# Designing a minibinder against a Streptomyces SsgA family protein

The target is an SsgA family regulator of sporulation and cell division from Streptomyces, or possibly one domain of it.

Target sequence: MQLLLGPDEAVPVAGRFSYRSDRPYEVEVAFISRGRTVATWLFARELLLAGLHGEAGEGDVRVWPFRRPGEPRRVHIELSTDDSICELSVRASELTPWLEQTAAIVPPGHEGHYLDLDTHLARLLAGKC

Starting binder, 63 residues: SMSYEEFKERIKELVKEIKEAKTKEEKIEALKKLIEHLKKYGKGYPWIPEHIYLFELYLKYLQ

Structure prediction before any mutation:
């Protein structure tokens, strides 16, 4: 995964994508530095799935496919935080199969059968400062 | 305006109301209150809109 700093400037970052069937609407991304989680973000799974095929956005998050000629396909994720904009770039070859595995666990449109409101409420209370 | 600590304290109250609801209708009403609170006072916190979106999905499935 890459953090984009400008049009031709990127730095590699480590990320861990997590999906749980008891939180069927969301994907968690943990940003890792020196073997530690330094930040955690939540994304709607539906937004990431839509972003594989075209630009999709909800609130402070935008997701879209990206390709330059002669380069591997990527998915870009734009995040707005505290008057900042962060843009992340993930290889489509890594993200797409992982999202498809989540769809095998909980098919899109069937999330209501796995709904766990109490888990989501707990995460809201744990919050970000 | 509401401070971050006041914002969080109201969230705790509303979450308790949701967890203690005895009927589906009571849970729906409490969840609606939480969503309204997040919309009204959460605009200054960039991580809050994702929570609003997800809670609105939960509300749809509860109804």

The site combines a helical stretch near the target's C-terminus, including Leu117, His120, Leu121, Arg123, Leu124 and Leu125, with a neighbouring surface that includes Tyr25, Leu42 and Glu46.

Every statement about binding here comes from computation on predicted structures, not from measurement. Each round mutates the parent sequence, meaning the best design so far. The starting binder has no reliably predicted placement on the target.

## Round 1: His51Glu

With His51Glu, the binder may well bind the target much as before. The mutation puts a negative charge on helix 3, but neither version docks convincingly, so there are no contacts to compare. The parent sequence stays.

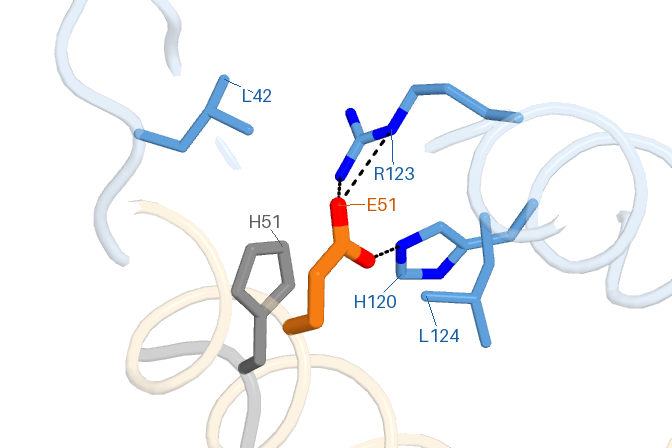
His51Glu with target Leu42, His120, Arg123 and Leu124; close-ups show the old side chain gray, the new one orange and target residues blue. These views use one predicted model apiece and draw its polar contacts as dashes; the text goes by what most predictions agree on, which may be fewer bonds.

## Round 2: Leu38Met + Ile48Val

Once Leu38Met + Ile48Val is introduced, the predicted interaction persists essentially unaltered. These conservative changes in helices 2 and 3 exchange one hydrophobic side chain for another, and the binder still finds no definite seat. Neither is kept.

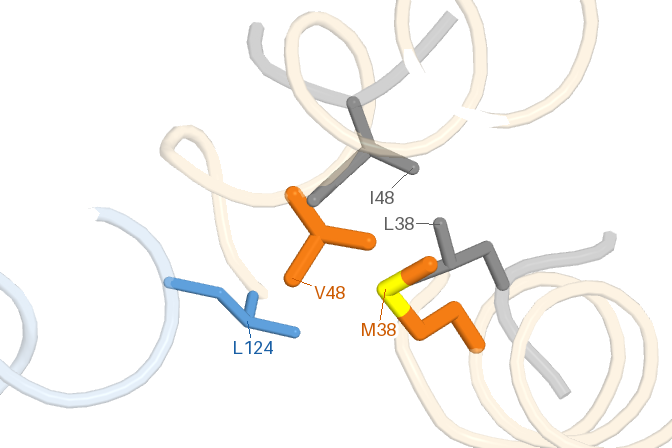
Leu38Met + Ile48Val with target Leu124.

## Round 3: Ile11Ala + His51Glu + Leu54Ala

Against the parent sequence, the Ile11Ala + His51Glu + Leu54Ala variant wins on predicted affinity. A defined complex appears. Binder Glu51 forms a salt bridge with target Arg23, hydrogen bonds to His120 and rests against Arg123 and Leu124. Ala11 in helix 1 grazes target Leu121, while Ala54 in helix 3 brushes target Arg23, Glu26 and His120.

Since His51Glu alone did not help, at least one alanine seems necessary, perhaps because removing bulk lets the helices approach the target. All three mutations enter the parent sequence.

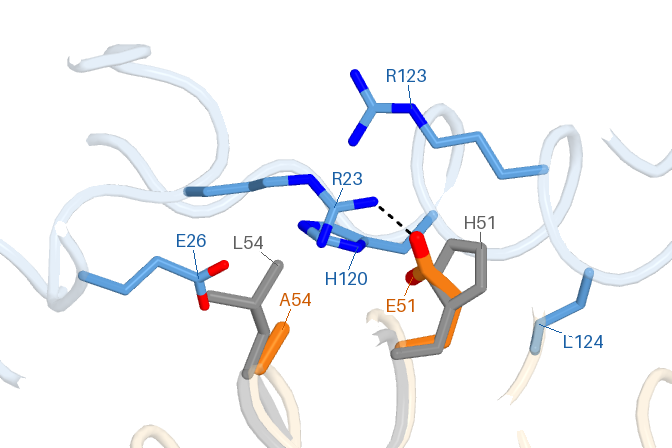
His51Glu + Leu54Ala with target Arg23, Glu26, His120, Arg123 and Leu124, the old binder laid onto the new pose.

## Round 4: Leu57Phe

On this prediction, Leu57Phe would make binding much weaker. Binder Leu57, in helix 3, lies against target Tyr25, Glu26 and Ala44; with phenylalanine, the complex is no longer well defined. A rigid ring may fit this partly polar spot poorly. Leu57 stays.

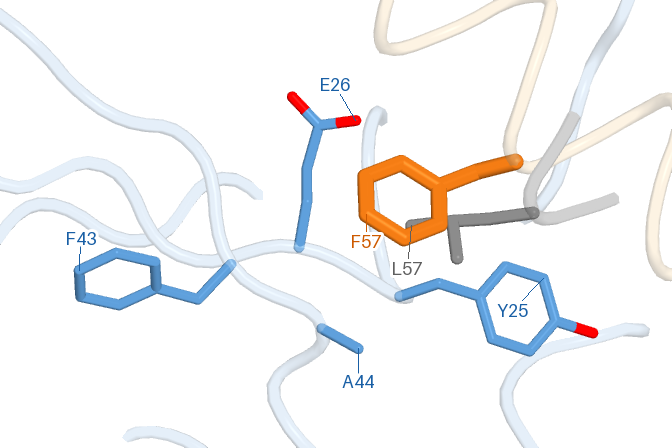
Leu57Phe with target Tyr25, Glu26, Phe43 and Ala44.

## Round 5: Lys19Arg + Glu51Leu

Under Lys19Arg + Glu51Leu, modelled binding is far worse, with no dependable docking. In the parent sequence, Lys19 of helix 1 touches target Leu117 and pairs with Asp118. Arginine keeps that charge, whereas leucine cannot reproduce Glu51's bonds to target Arg23 and His120. Glu51Leu is thus the likelier cause, though it is not isolated. Both are dropped.

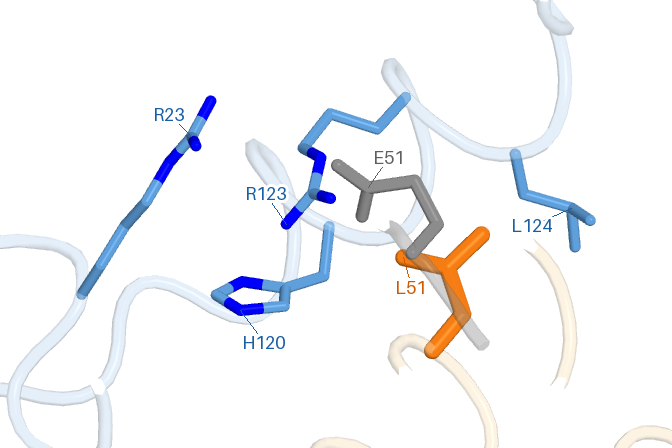
Glu51Leu with target Arg23, His120, Arg123 and Leu124.

## Round 6: Trp47Arg + Leu57Lys

With Trp47Arg + Leu57Lys, the binder may well bind the target more avidly. It also shifts position. Trp47, in a binder loop, had hydrogen bonded to the backbone of target Arg123 and Leu124 and touched Gly127 and Lys128; Arg47 instead lies on target Leu42. Lys57 retains contact with target Tyr25 and adds a salt bridge to Glu46, as suits a hydrocarbon stem with a charged tip.

Elsewhere, binder Lys8 gains a hydrogen bond to the backbone of target Leu125, and binder Tyr45 and Pro46 reach target Cys129. Binder Glu50 escapes the like charge of target Glu28, and Glu51 trades target Arg23 for Arg123 as its salt-bridge partner. Neither mutation can take sole credit, and both are carried forward.

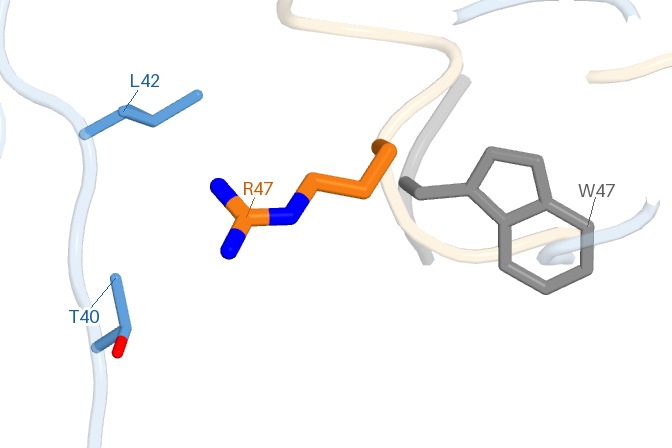
Trp47Arg with target Thr40 and Leu42, the old binder laid onto the new pose.

## Round 7: Glu51Tyr + Tyr53Leu

Once Glu51Tyr + Tyr53Leu is introduced, the predicted interaction weakens sharply and the placement becomes uncertain. Glu51 had bonded to target His120 and Arg123. Tyr53, also in helix 3, had covered target Ala44 and Glu58 and hydrogen bonded to Glu46. One mutation removes a charge and the other a hydroxyl, so either could be responsible. Neither is kept.

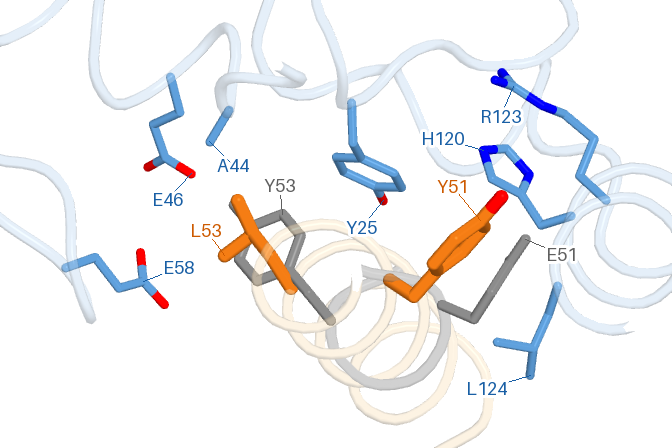
Glu51Tyr + Tyr53Leu with target Tyr25, Ala44, Glu46, Glu58, His120, Arg123 and Leu124.

## Round 8: Tyr4Lys + Lys27Asp + Glu51Ala

Against the parent sequence, the Tyr4Lys + Lys27Asp + Glu51Ala variant loses on predicted affinity. Ala51 still touches target Leu124 but cannot bond to His120 or Arg123. Position 4 in helix 1 leaves target Cys129, and position 27 in helix 2 loses its faint touch on Leu117.

Binder Phe7 and Ile48 gain contacts with target Leu125 and Leu124, respectively. However, Lys8 loses its hydrogen bond, Tyr45 and Pro46 leave target Cys129, and Arg47 nears the like charge of target Arg123. The new packing apparently cannot cover these losses, and the parent sequence stays.

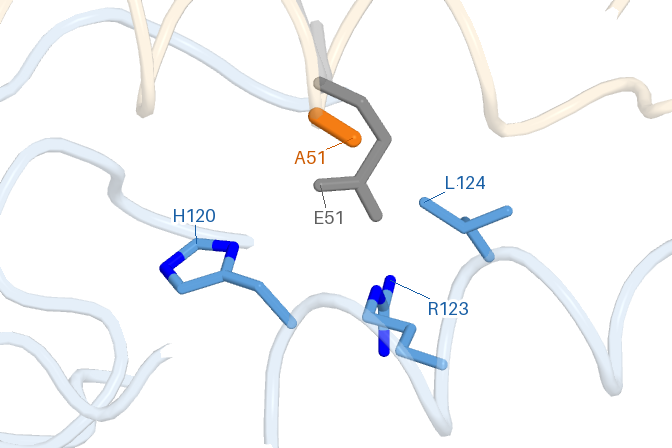
Glu51Ala with target His120, Arg123 and Leu124.

## Round 9: Lys8Met + Lys57Ile

On this prediction, Lys8Met + Lys57Ile would make binding much weaker. No reliable complex remains. Both replacements remove an amino group: Lys8, in helix 1, had used it to bond to the backbone of target Leu125, and Lys57 to pair with target Glu46. Either loss could matter, and both lysines stay.

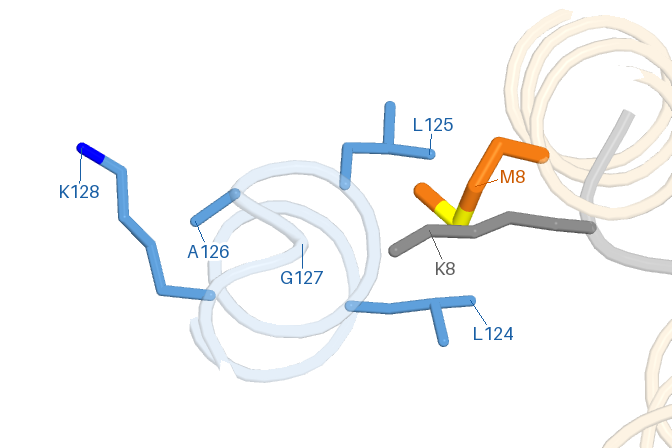
Lys8Met with target Leu124, Leu125, Ala126, Gly127 and Lys128.

## Round 10: Lys8Met

Under Lys8Met alone, modelled binding is far worse. Methionine still lies against target Leu125 but cannot donate the hydrogen bond to its backbone, and binder Tyr45 and Pro46 come away from target Cys129. Lysine's tip probably secures this end of the interface, since carbonyls at a helix end welcome a positively charged donor. Lys8 stays.

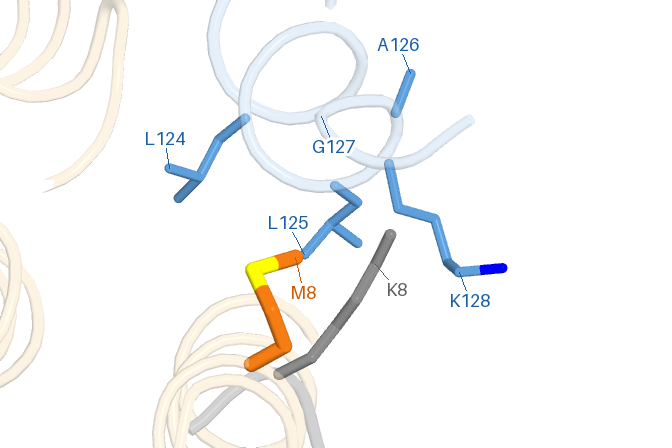
Lys8Met with target Leu124, Leu125, Ala126, Gly127 and Lys128.

## Round 11: Glu51Lys

With Glu51Lys, the binder may well bind the target far less avidly. Lysine keeps the contact with target Leu124 and finds a salt bridge with Glu26, but gives up the bonds to His120 and Arg123. Salt bridges are evidently not interchangeable, and a positive charge probably sits badly beside target Arg123. Glu51 stays.

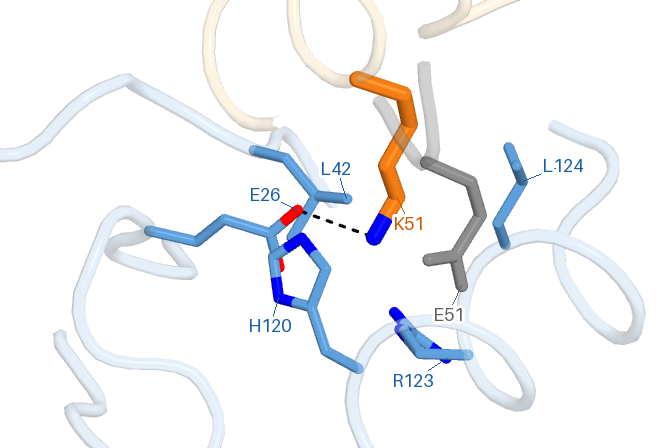
Glu51Lys with target Glu26, Leu42, His120, Arg123 and Leu124.

## Round 12: Lys27Arg + Lys57Phe + Tyr58Asn

Once Lys27Arg + Lys57Phe + Tyr58Asn is introduced, the predicted interaction weakens greatly, leaving no clear docking. Phe57 cannot pair with target Glu46, and the small, polar Asn58 lacks the ring that helix 3 had laid on target Gly112, Leu115 and Leu117. Lys27 had only grazed target Leu117. The effects cannot be separated, and all three mutations are dropped.

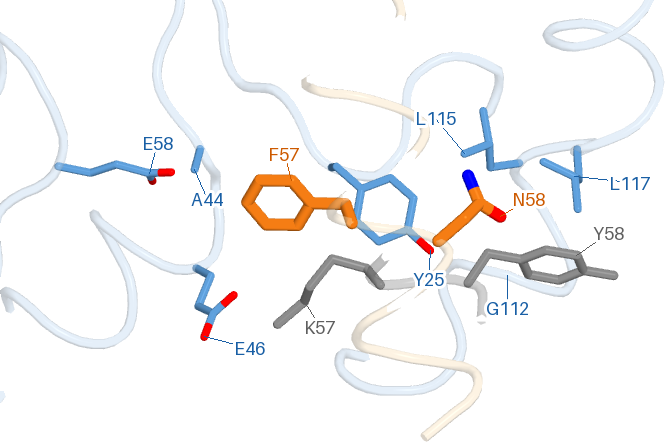
Lys57Phe + Tyr58Asn with target Tyr25, Ala44, Glu46, Glu58, Gly112, Leu115 and Leu117.

## Round 13: Glu50Lys + Phe55Tyr

Against the parent sequence, the Glu50Lys + Phe55Tyr variant loses on predicted affinity. Both sites are in helix 3. Lys50 keeps the contact with target Leu42 and adds a hydrogen bond to its backbone. Phe55 had spanned target Leu117, His120, Leu121 and Leu124, but tyrosine loses Leu121 and Leu124, perhaps because its hydroxyl is unwelcome among leucines.

Binder Lys19 and Ile48 pick up target Asp118 and Leu124, respectively, while Arg47 leaves target Leu42 for the vicinity of Arg123 and Glu51 loses its salt bridge. Neither mutation is kept.

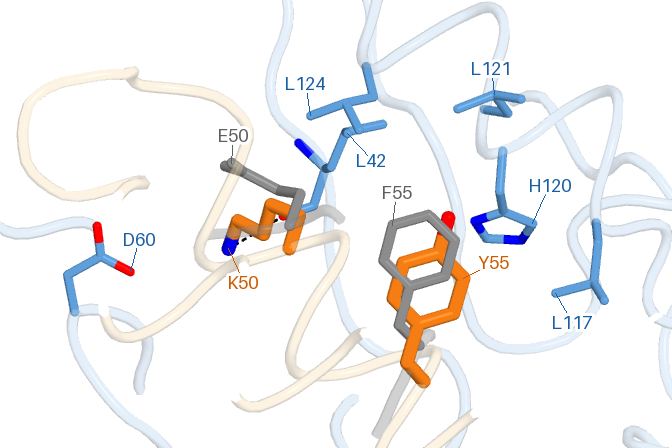
Glu50Lys + Phe55Tyr with target Leu42, Asp60, Leu117, His120, Leu121 and Leu124.

## Round 14: Lys8Glu + Tyr58Phe

On this prediction, Lys8Glu + Tyr58Phe would make binding much weaker, with no settled placement. Glutamate cannot donate Lys8's hydrogen bond to the backbone of target Leu125. Phenylalanine preserves the ring that had covered target Gly112, Leu115 and Leu117. Given round 10, position 8 is the stronger suspect. The parent sequence stays.

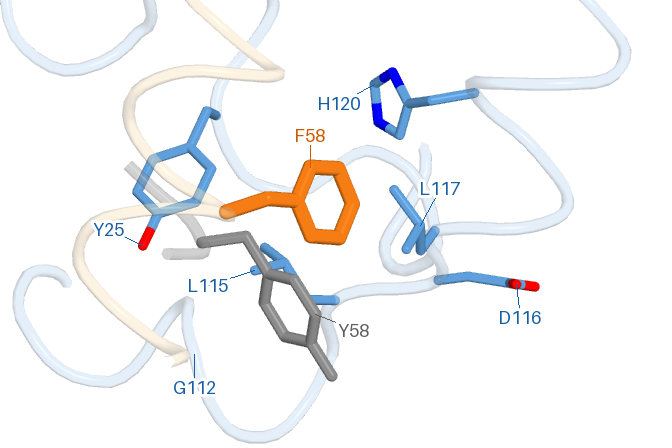
Tyr58Phe with target Tyr25, Gly112, Leu115, Asp116, Leu117 and His120.

## Round 15: Lys27Tyr

Under Lys27Tyr, modelled binding is far worse, and the binder no longer docks reliably. Lys27 makes only glancing contact with target Leu117, so the contacts do not explain a loss this large. The mutation is dropped.

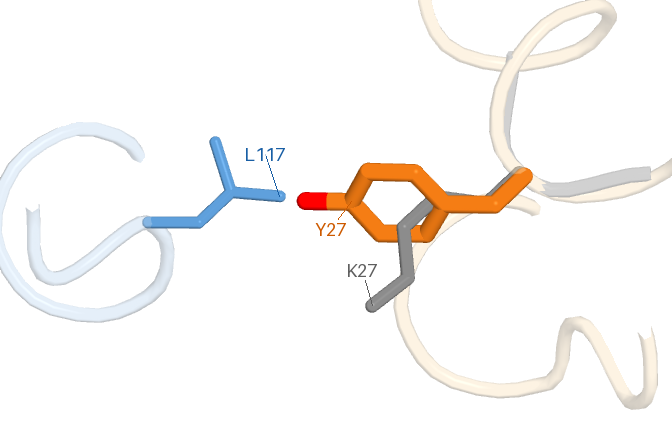
Lys27Tyr with target Leu117, the variant laid onto the earlier design's pose.

## Round 16: Val15Leu + Tyr45Leu + Tyr61Leu

With Val15Leu + Tyr45Leu + Tyr61Leu, the binder may well bind the target far less avidly. The complex loses definition. Val15 in helix 1 had nestled against target Leu121 and Leu125, Tyr45 in the loop against Cys129, and Tyr61 in helix 3 against Gly112. Leucine may crowd the first spot or poorly replace the flat rings. None is kept.

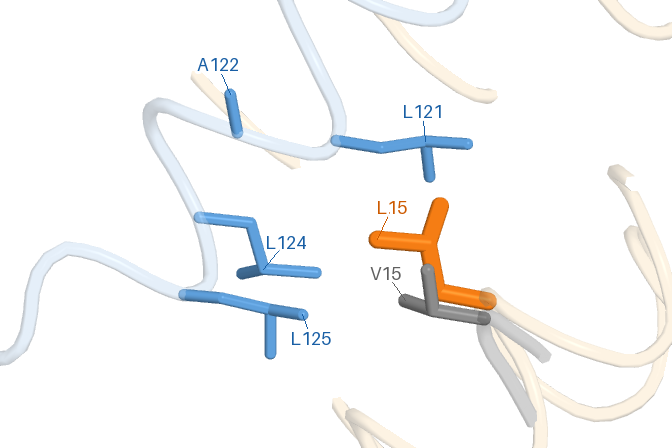
Val15Leu with target Leu121, Ala122, Leu124 and Leu125, the variant laid onto the earlier design's pose.

## Round 17: Tyr58Phe

Once Tyr58Phe is introduced alone, the predicted interaction strengthens. The ring covers target Gly112, Leu115 and Leu117 as before, although binder Tyr45 leaves target Cys129. No added contact explains the gain; plausibly, this nonpolar patch prefers a ring without a hydroxyl that must shed water. The result also points to Lys8Glu as the problem in round 14. Phe58 joins the parent sequence.

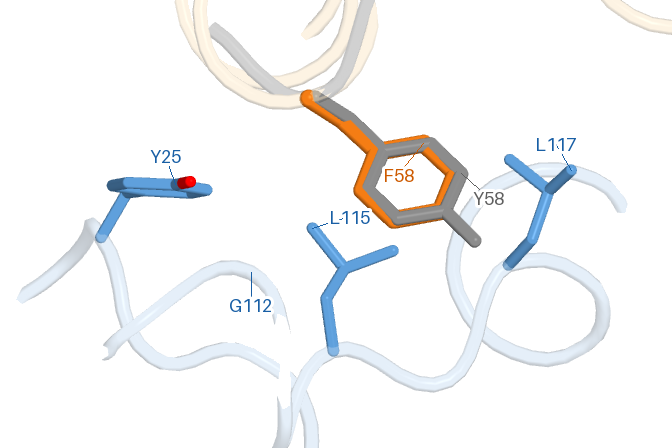
Tyr58Phe with target Tyr25, Gly112, Leu115 and Leu117.

## Round 18: Ala11Leu + Lys12Tyr

Against the parent sequence, the Ala11Leu + Lys12Tyr variant roughly ties on predicted affinity. In helix 1, Leu11 lies against target Leu124 and Leu125, where alanine only skimmed Leu125. Tyr12 touches target Leu125 as lysine did. The extra bulk seems tolerated but brings no clear benefit, so the parent sequence stays.

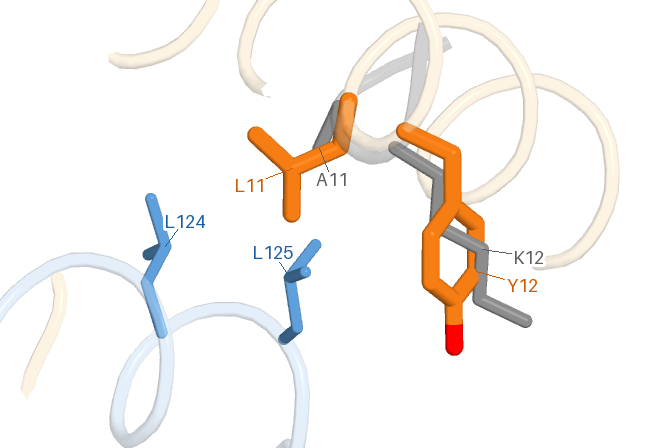
Ala11Leu + Lys12Tyr with target Leu124 and Leu125.

## The resulting design

The best design is that of round 17, carrying Ile11Ala + Trp47Arg + His51Glu + Leu54Ala + Leu57Lys + Tyr58Phe. It is predicted to bind far better than the starting binder, through a confidently modelled interface.

Final sequence: SMSYEEFKERAKELVKEIKEAKTKEEKIEALKKLIEHLKKYGKGYPRIPEEIYAFEKFLKYLQ

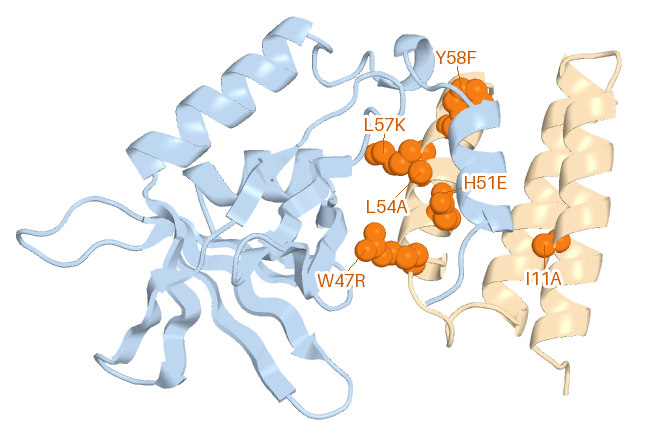
The whole final complex, with the target pale blue, the binder pale orange and side chains that differ from the start as orange spheres.

## What this target wants from a binder

The predictions favor nonpolar cover for the target's C-terminal leucines. Binder Phe55 and Phe58 lie across the patch from target Gly112 to Leu124, with Tyr61 at its edge. Binder Val15 and Ile18 meet target Leu121, while Leu34 and Leu38 meet Leu124.

Around this core, they favor precisely placed polar groups: binder Lys8 for the backbone of target Leu125, Glu51 for target His120 and Arg123, and Lys57 and Tyr53 for target Glu46. Binder Arg47 reaches target Leu42 and the backbone of Thr40. Alanine at binder position 54 may provide clearance, while positions 11 and 12 accept larger residues.

The clearest things to avoid, on single-mutation predictions, are removing the donor at binder position 8, reversing the charge at 51, and placing phenylalanine at 57 or tyrosine at 27. A hydroxyl is also disfavored on the ring at 58 and, less certainly, at 55.